Mutating a minibinder against inosine-5'-monophosphate dehydrogenase

The target is inosine-5'-monophosphate dehydrogenase from Bacillota.

Target sequence: MFVKNKMTSNPFTISPAQTIPDAQEIIKNHGIKRLPVVENGKLVGVVSRGDIVKVSPSKATALSMGEITYLLAKTKISSIMAKNPVTVSPNALLEEAALLMRDNDIGFLPVVENDKLVGIITEGDIFDSFIELLGFREPGTRMTIEVEDAPGMLSMITSTFAKFNANITHVAVYSSAFGKSNVVIGTNSLNTGDIEKYIDQQGCRIIYKLQNK

Starting binder: SESLRELREEAKKTLRGRIALLARLIREGRERAERIAKVDVPVLVFTEEQGEALREIEEVVRS

Structure prediction before any mutation:
């Protein structure tokens, strides 16, 4: 899976010439934590809720609420934004984006192509995408089939699903001890009885089945 | 180098740890599948230990 397949392609953004109240309004109204800062289509920074908090006067200041409001309204995003943020290509793999996030201790990446912002991707987007890929939440049936490590066994199992018109949504193979493997197959079908009988007849053992409606 | 054991421990604590573990498992599972390359369907191939790590994450996700 690629970043472009799971990114938000039309993210909320802010200009470097805009002010803290402008950023606060977008963050509050849309429930987001970070905004790409864009000038003429190009990414110039990122501003977060935390960045705004760091520059806001504390209760320990001598300033009134009116004075605080005035100061924030004069503070440009360009003066508080993180410059030179870590970015990712839309053509990167999701696992590559995940490593960038971990290595830089960040949960948000602007997606950039040819110096232009084309999207954003978050930790949540990546996590949900991995869970989908592995079939942990997908509706349908997931089976674990114990097979001998013999040529053609995986192909026989996948062909059985096609034979009974069951669409395969994911496949994983787990190596096991003693010359065996566990094949995990997901299908969007809840009616797998004929598949199960055929697989049993081939000498394979279905060791786990989970159905989600 | 970071061991699978260390990644499994971090995955118990934080979302970022779970994402890092999943990213490594999926990357290595794809690489292993490419070496085997005998089916027309996209597949991931895991070791037994990697399978145990995946089952642990699934329990967290489904609880």
């Amino acid at each position: 899976m690629f970043v472009k397949n799971k990114m938000t392609s039309n993210p909320f953004t802010i200009s470097p010439a805009q002010t803290i109240p402008d950023a606060q309004e977008i963050i509050k109204n849309h429930g987001i934590k970070r905004l790409p800062v864009v000038e003429n289509g190009k990414l110039v920074g990122v501003v977060s809720r935390g960045d705004i908090v760091k520059v806001s006067p504390s209760k320990a200041t001598a300033l009134s609420m009116g004075e605080i409001t005035y100061l924030l309204a004069k503070t440009k995003i360009s003066s508080i934004m993180a410059k030179n943020p870590v970015t990712v290509s839309p053509n990167a793999l999701l696992e590559e984006a995940a490593l960038l996030m971990r290595d830089n201790d960040i949960g948000f990446l602007p997606v950039v192509e040819n110096d232009k912002l084309v999207g954003i991707i978050t930790e949540g987007d990546i996590f949900d995408s991995f869970i989908e890929l592995l079939g942990f939440r997908e509706p349908g049936t997931r089976m674990t089939i114990e097979v001998e490590d013999a040529p053609g066994m995986l192909s026989m199992i996948t062909s059985t699903f096609a034979k009974f018109n069951a669409n395969i949504t994911h496949v994983a193979v787990y190596s096991s001890a003693f010359g065996k493997s566990n094949v995990v197959i997901g299908t969007n079908s809840l009616n797998t009885g004929d598949i199960e009988k055929y697989i049993d007849q081939q000498g394979c053992r279905i060791i786990y089945k989970l159905q989600n409606k | 180098s970071e061991s699978l054991r260390e990644l499994r421990e971090e995955a118990k604590k934080t979302l970022r740890g779970r994402i890092a573990l999943l990213a490594r498992l999926i990357r290595e599972g794809r690489e292993r599948a490419e070496r085997i390359a005998k089916v027309d369907v996209p597949v991931l191939v895991f070791t037994e230990e990697q399978g145990e790590a995946l089952r642990e994450i699934e329990e967290v996700v489904r609880s």

All structures and binding effects here are computed, not measured.

Problem. In what direction, if any, is binding predicted to move with the binder mutations I to H at position 26, R to L at 27, V to A at 43 and E to G at 58?

Solution. Sharply downward. The mutant has no reliable pose, so the starting design remains the baseline. In the binder, I26 (helix 2) lay against target F130 and L133, V43 (loop) against target V171, and E58 (helix 3) formed a salt bridge with target R142. R27 only grazed the target. Losing hydrophobic contact and a charge pair together may explain the drop.

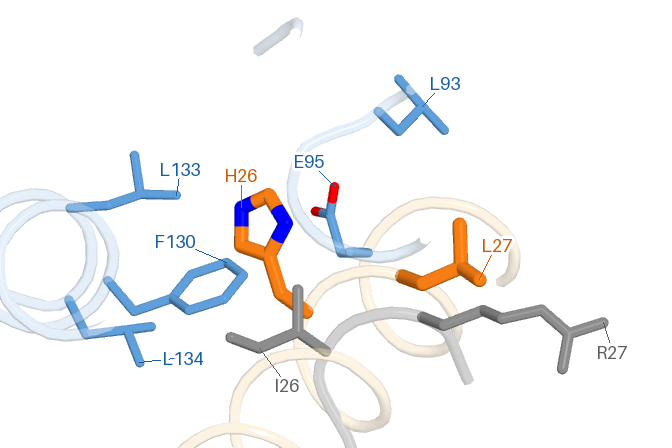
Mutations at 26 and 27 near target E95, F130 and L133, with old side chains gray, new ones orange and target residues blue. Dashes in these pictures mark polar contacts in a single prediction; only those that persist from model to model count as bonds in the text.

Problem. Are I to G at position 26, V to A at 39, E to D at 48 and E to R at 58 bad news for predicted binding?

Solution. Yes, very bad, and no dependable pose emerges. Glycine removes the side chain that met target F130, alanine shortens the loop's reach toward target L154, and R58 would face the like charge of target R142. The baseline stands.

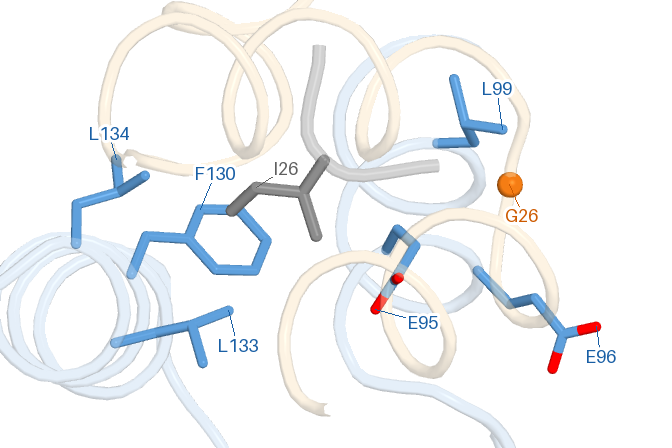
I to G at 26, overlaid on the baseline pose near target F130 and L133.

Problem. Will I to L at position 19, A to P at 37 and R to E at 55 let the modelled binder engage more strongly?

Solution. Yes, and this mutant becomes the baseline. In helix 2, I19 touched target E123 and F127; leucine also reaches A98, I126 and F130, suggesting that its shape better fills this largely hydrophobic site. P37 gives the loop a contact with target P151, while position 55 makes no lasting contact either way. No single mutation can take the credit.

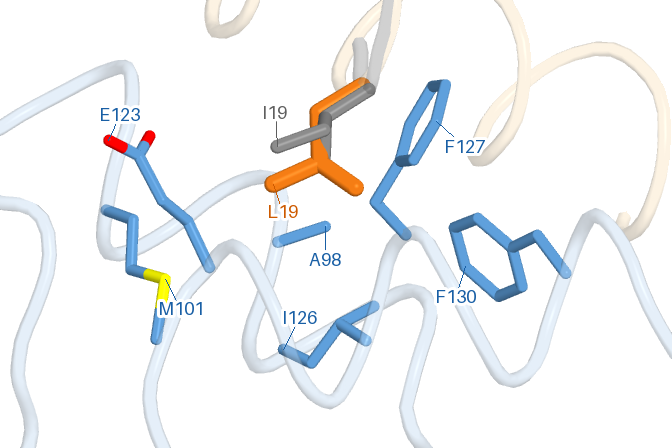
I to L at 19 among target A98, I126, F127 and F130.

Problem. Identify the predicted impact on binding strength of L to F at position 19, L to Q at 22, R to L at 27 and R to N at 62.

Solution. It decreases greatly, so the baseline stays. F19 adds target M101 to its contacts, but polar Q22 loses target F127, and N62 in helix 3 gives up a hydrogen bond to the target's F136 backbone. Glutamine probably suits the aromatic surface poorly, and phenylalanine may crowd it.

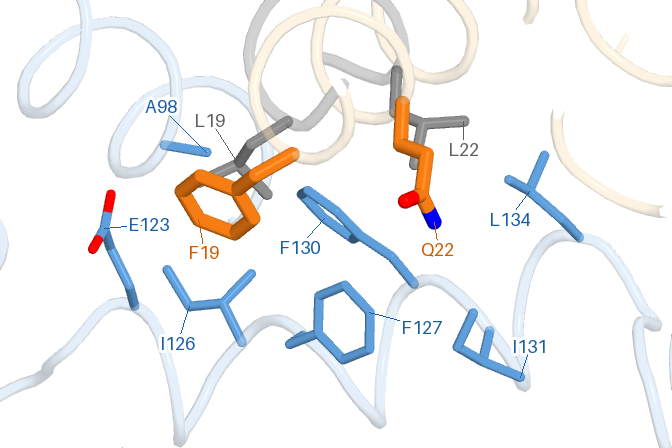
Mutations at 19 and 22 beside target F127, F130 and L134.

Problem. With L to P at position 15, A to M at 20, V to G at 39 and L to F at 44, would the computed complex be more or less stable?

Solution. About equally stable, and the baseline is kept. P15 loses target F127 and G39 loses L154 and S155, while M20 gains A98. In the loop, F44 preserves the backbone hydrogen bonds to target V171 and V173. Gains may offset losses, or these side chains may matter little.

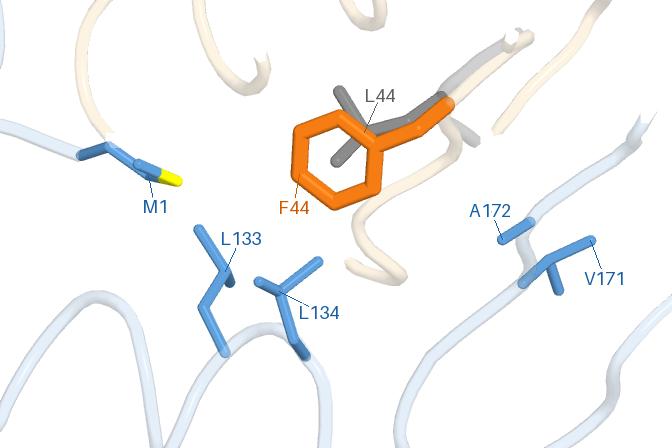
L to F at 44 near target L133 and V171.

Problem. In the model, do R to Y at position 16, L to Y at 19, V to S at 41 and F to Y at 46 tighten or loosen the complex?

Solution. They loosen it greatly, leaving no trustworthy pose, and are dropped. R16 in helix 2 formed salt bridges with target D105 and E123, which tyrosine cannot replace. The other mutations put hydroxyls where nonpolar side chains met the target, probably another cost.

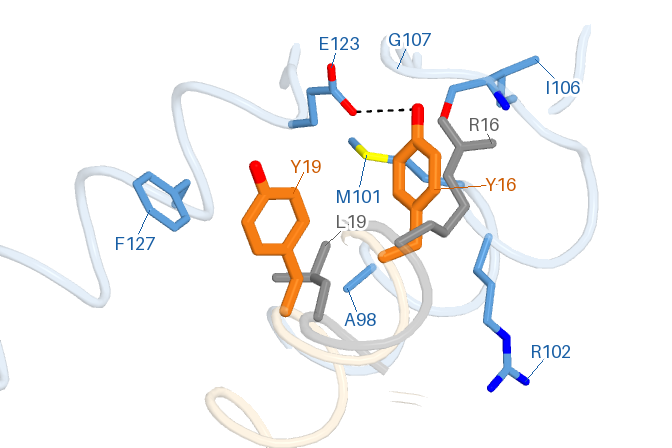
Tyrosines at 16 and 19 near target I106, E123 and F127.

Problem. Which way, if any, do L to R at position 44, V to R at 45 and E to R at 59 move predicted binding?

Solution. Far downward; the baseline holds. R44 keeps its backbone bonds but loses target L133, R45 still meets target V173, and position 59 remains out of contact. Binder P37 and V39 lose their hold around target P151 and L154. These contacts do not clearly explain so large a fall.

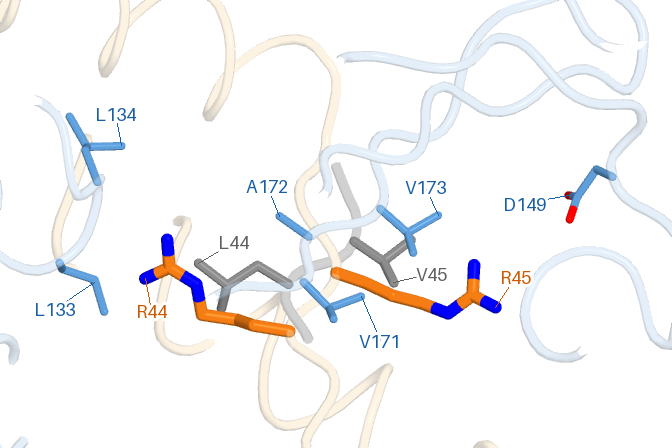
Arginines at 44 and 45 near target L133, V171 and V173.

Problem. Is it bad news for predicted binding to change E to Y at position 2, I to L at 36 and V to M at 45?

Solution. Neither good nor bad, so the baseline is unchanged. Near the binder's N-terminus, Y2 trades a salt bridge with target R102 for packing against it. In the loop, L36 settles against target P151, L154 and V173, and M45 keeps V173. The salt bridge seems replaceable.

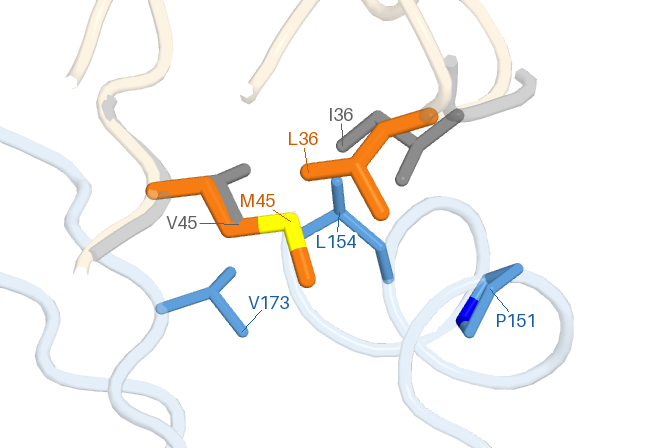
Mutations at 36 and 45 beside target P151, L154 and V173.

Problem. Will L to A at position 19, L to Q at 44 and E to R at 58 strengthen the predicted engagement?

Solution. No, it is much weaker, with no credible pose, and the baseline stays. Alanine is probably too small for leucine's site by target I126 and F130, and the charge facing target R142 is again reversed.

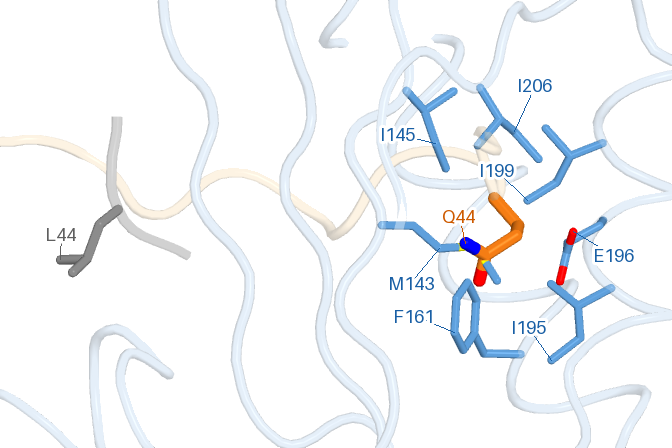
L to Q at 44, overlaid on the baseline pose, with target M143, I145 and F161 drawn.

Problem. Identify the effect on computed binding strength of L to K at position 7, P to V at 37, V to F at 45 and L to F at 54.

Solution. It falls steeply, and the mutant is set aside without a reliable pose. L54 in helix 3 nestled among target L134, F136 and Y174, and V45 rested on V173. Phenylalanines may be too bulky there, but the cause is not isolated.

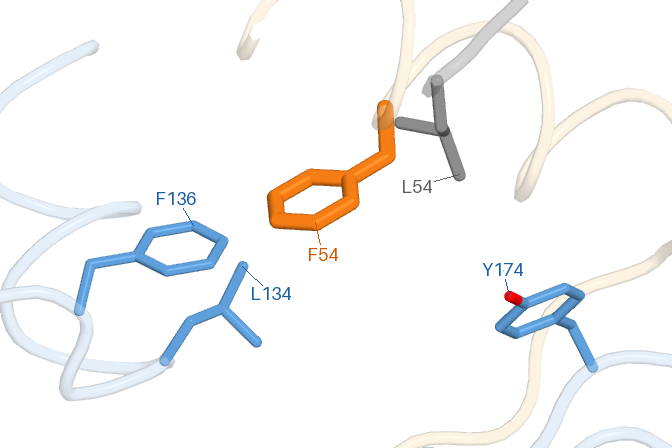
L to F at 54 among target L134, F136 and Y174.

Problem. Would A to F at position 23, I to Y at 26, I to T at 57 and R to F at 62 make the modelled complex more or less stable?

Solution. Much less stable, with the pose unresolved, so the baseline remains. A23 and I26 both sat against target E95 and F130, where two added rings could push helix 2 away.

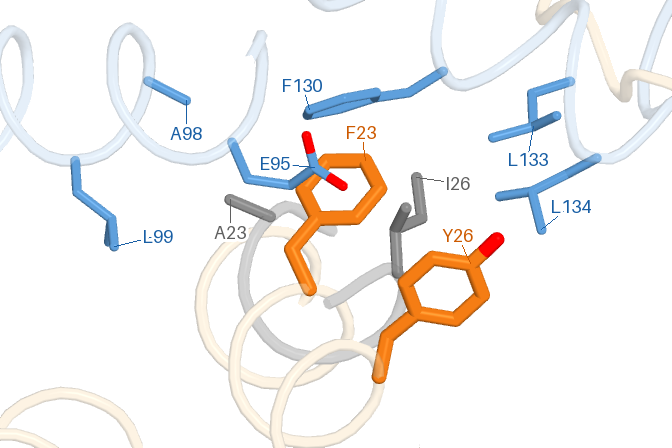
Mutations at 23 and 26, overlaid on the baseline pose near target E95, L99 and F130.

Problem. Do I to L at position 26, L to F at 44 and V to H at 45 tighten or loosen the computed complex?

Solution. Neither, and the baseline is retained. L26 keeps target F130 and exchanges E95 and L133 for L134, suggesting that a similar aliphatic side chain serves. F44 keeps the backbone bonds. H45 adds a hydrogen bond to target S175, with no net gain.

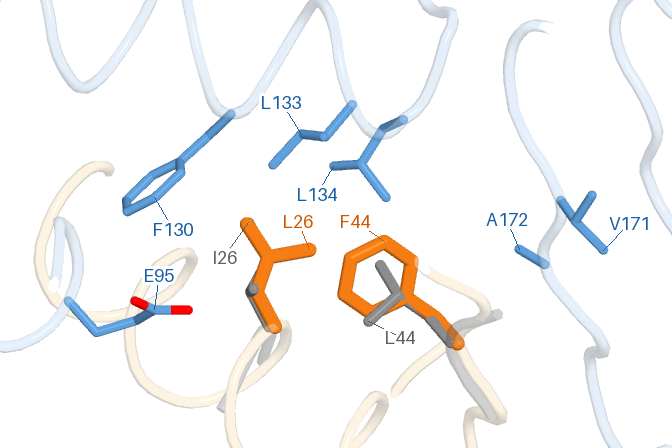
Mutations at 26 and 44 near target F130, L134 and V171.

Problem. In what direction, if any, does predicted binding move with E to I at position 34, L to R at 44, E to K at 48 and R to A at 62?

Solution. Upward, making this the new baseline. In helix 3, K48 rests on target S175 and S176, where glutamate only brushed S175. A62 gives up a hydrogen bond but removes a positive charge near target R142, plausibly easing repulsion. I34 makes no lasting contact. R44 keeps its backbone bonds and meets target A172, but it also appeared in a much poorer mutant, so the gain belongs to the set.

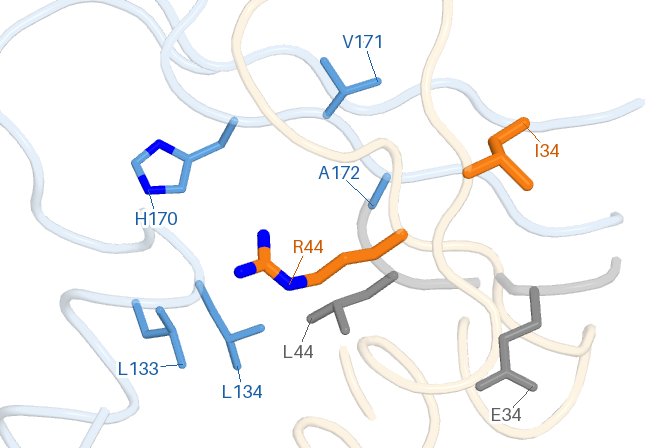
Mutations at 44 and 34, with target L133, V171 and A172 drawn.

Problem. Are R to L at position 27, I to H at 36 and E to L at 58 bad news for modelled binding?

Solution. Yes, very bad; the baseline stands. L27 meets target E95, and H36 loses target T158 but hydrogen-bonds to S155. L58 still touches target F136 and R142 but cannot form the salt bridge. That loss is a likely cause, since every mutant replacing E58 fares badly, though none changes it alone.

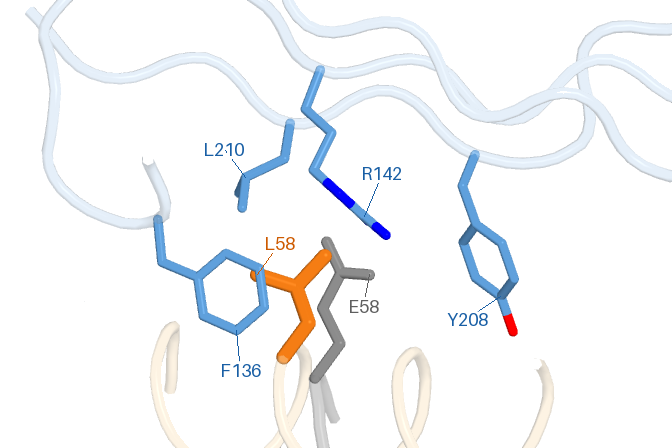
E to L at 58 beside target F136, R142 and L210.

Problem. Will L to R at position 19, V to Y at 41 and V to A at 43 let the binder engage more strongly in the model?

Solution. No, far less strongly, and no convincing pose remains. Arginine would bring a charge among target I126, F127 and F130, while the loop mutations alter packing along target T169 to V171. The baseline is kept.

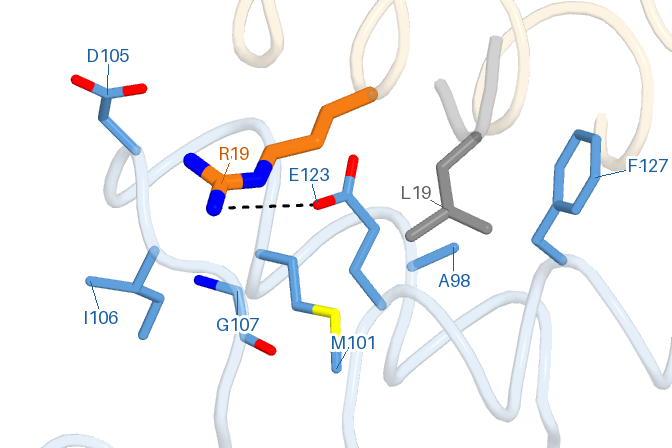
L to R at 19 near target M101, E123 and F127.

The best design carries I to L at position 19, E to I at 34, A to P at 37, L to R at 44, E to K at 48, R to E at 55 and R to A at 62. Its interface is confidently modelled, and it is predicted to bind far better than the start.

Final binder: SESLRELREEAKKTLRGRLALLARLIREGRERAIRIPKVDVPVRVFTKEQGEALEEIEEVVAS

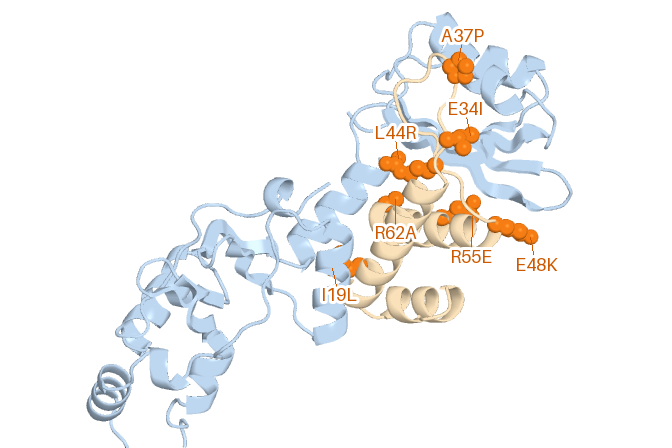
The final complex, with the target pale blue, the binder pale orange and mutated side chains as orange spheres.

The predictions favor a binder whose helix 2 covers target F127 and F130 with medium aliphatic side chains: leucine at 19 and 22, isoleucine or leucine at 26, and a small alanine at 23 beside them. They favor R16 paired with target D105 and E123, and E58 paired with target R142. The loop should keep its backbone bonds from 44 and 46 to target V171 and V173, with small nonpolar residues at 41 and 43; the side chain at 44 can vary. With the caveat that every mutant combines several changes, the predictions argue against aromatic, tiny or charged residues at 19, rings or glycine at 26, and losing the acid at 58.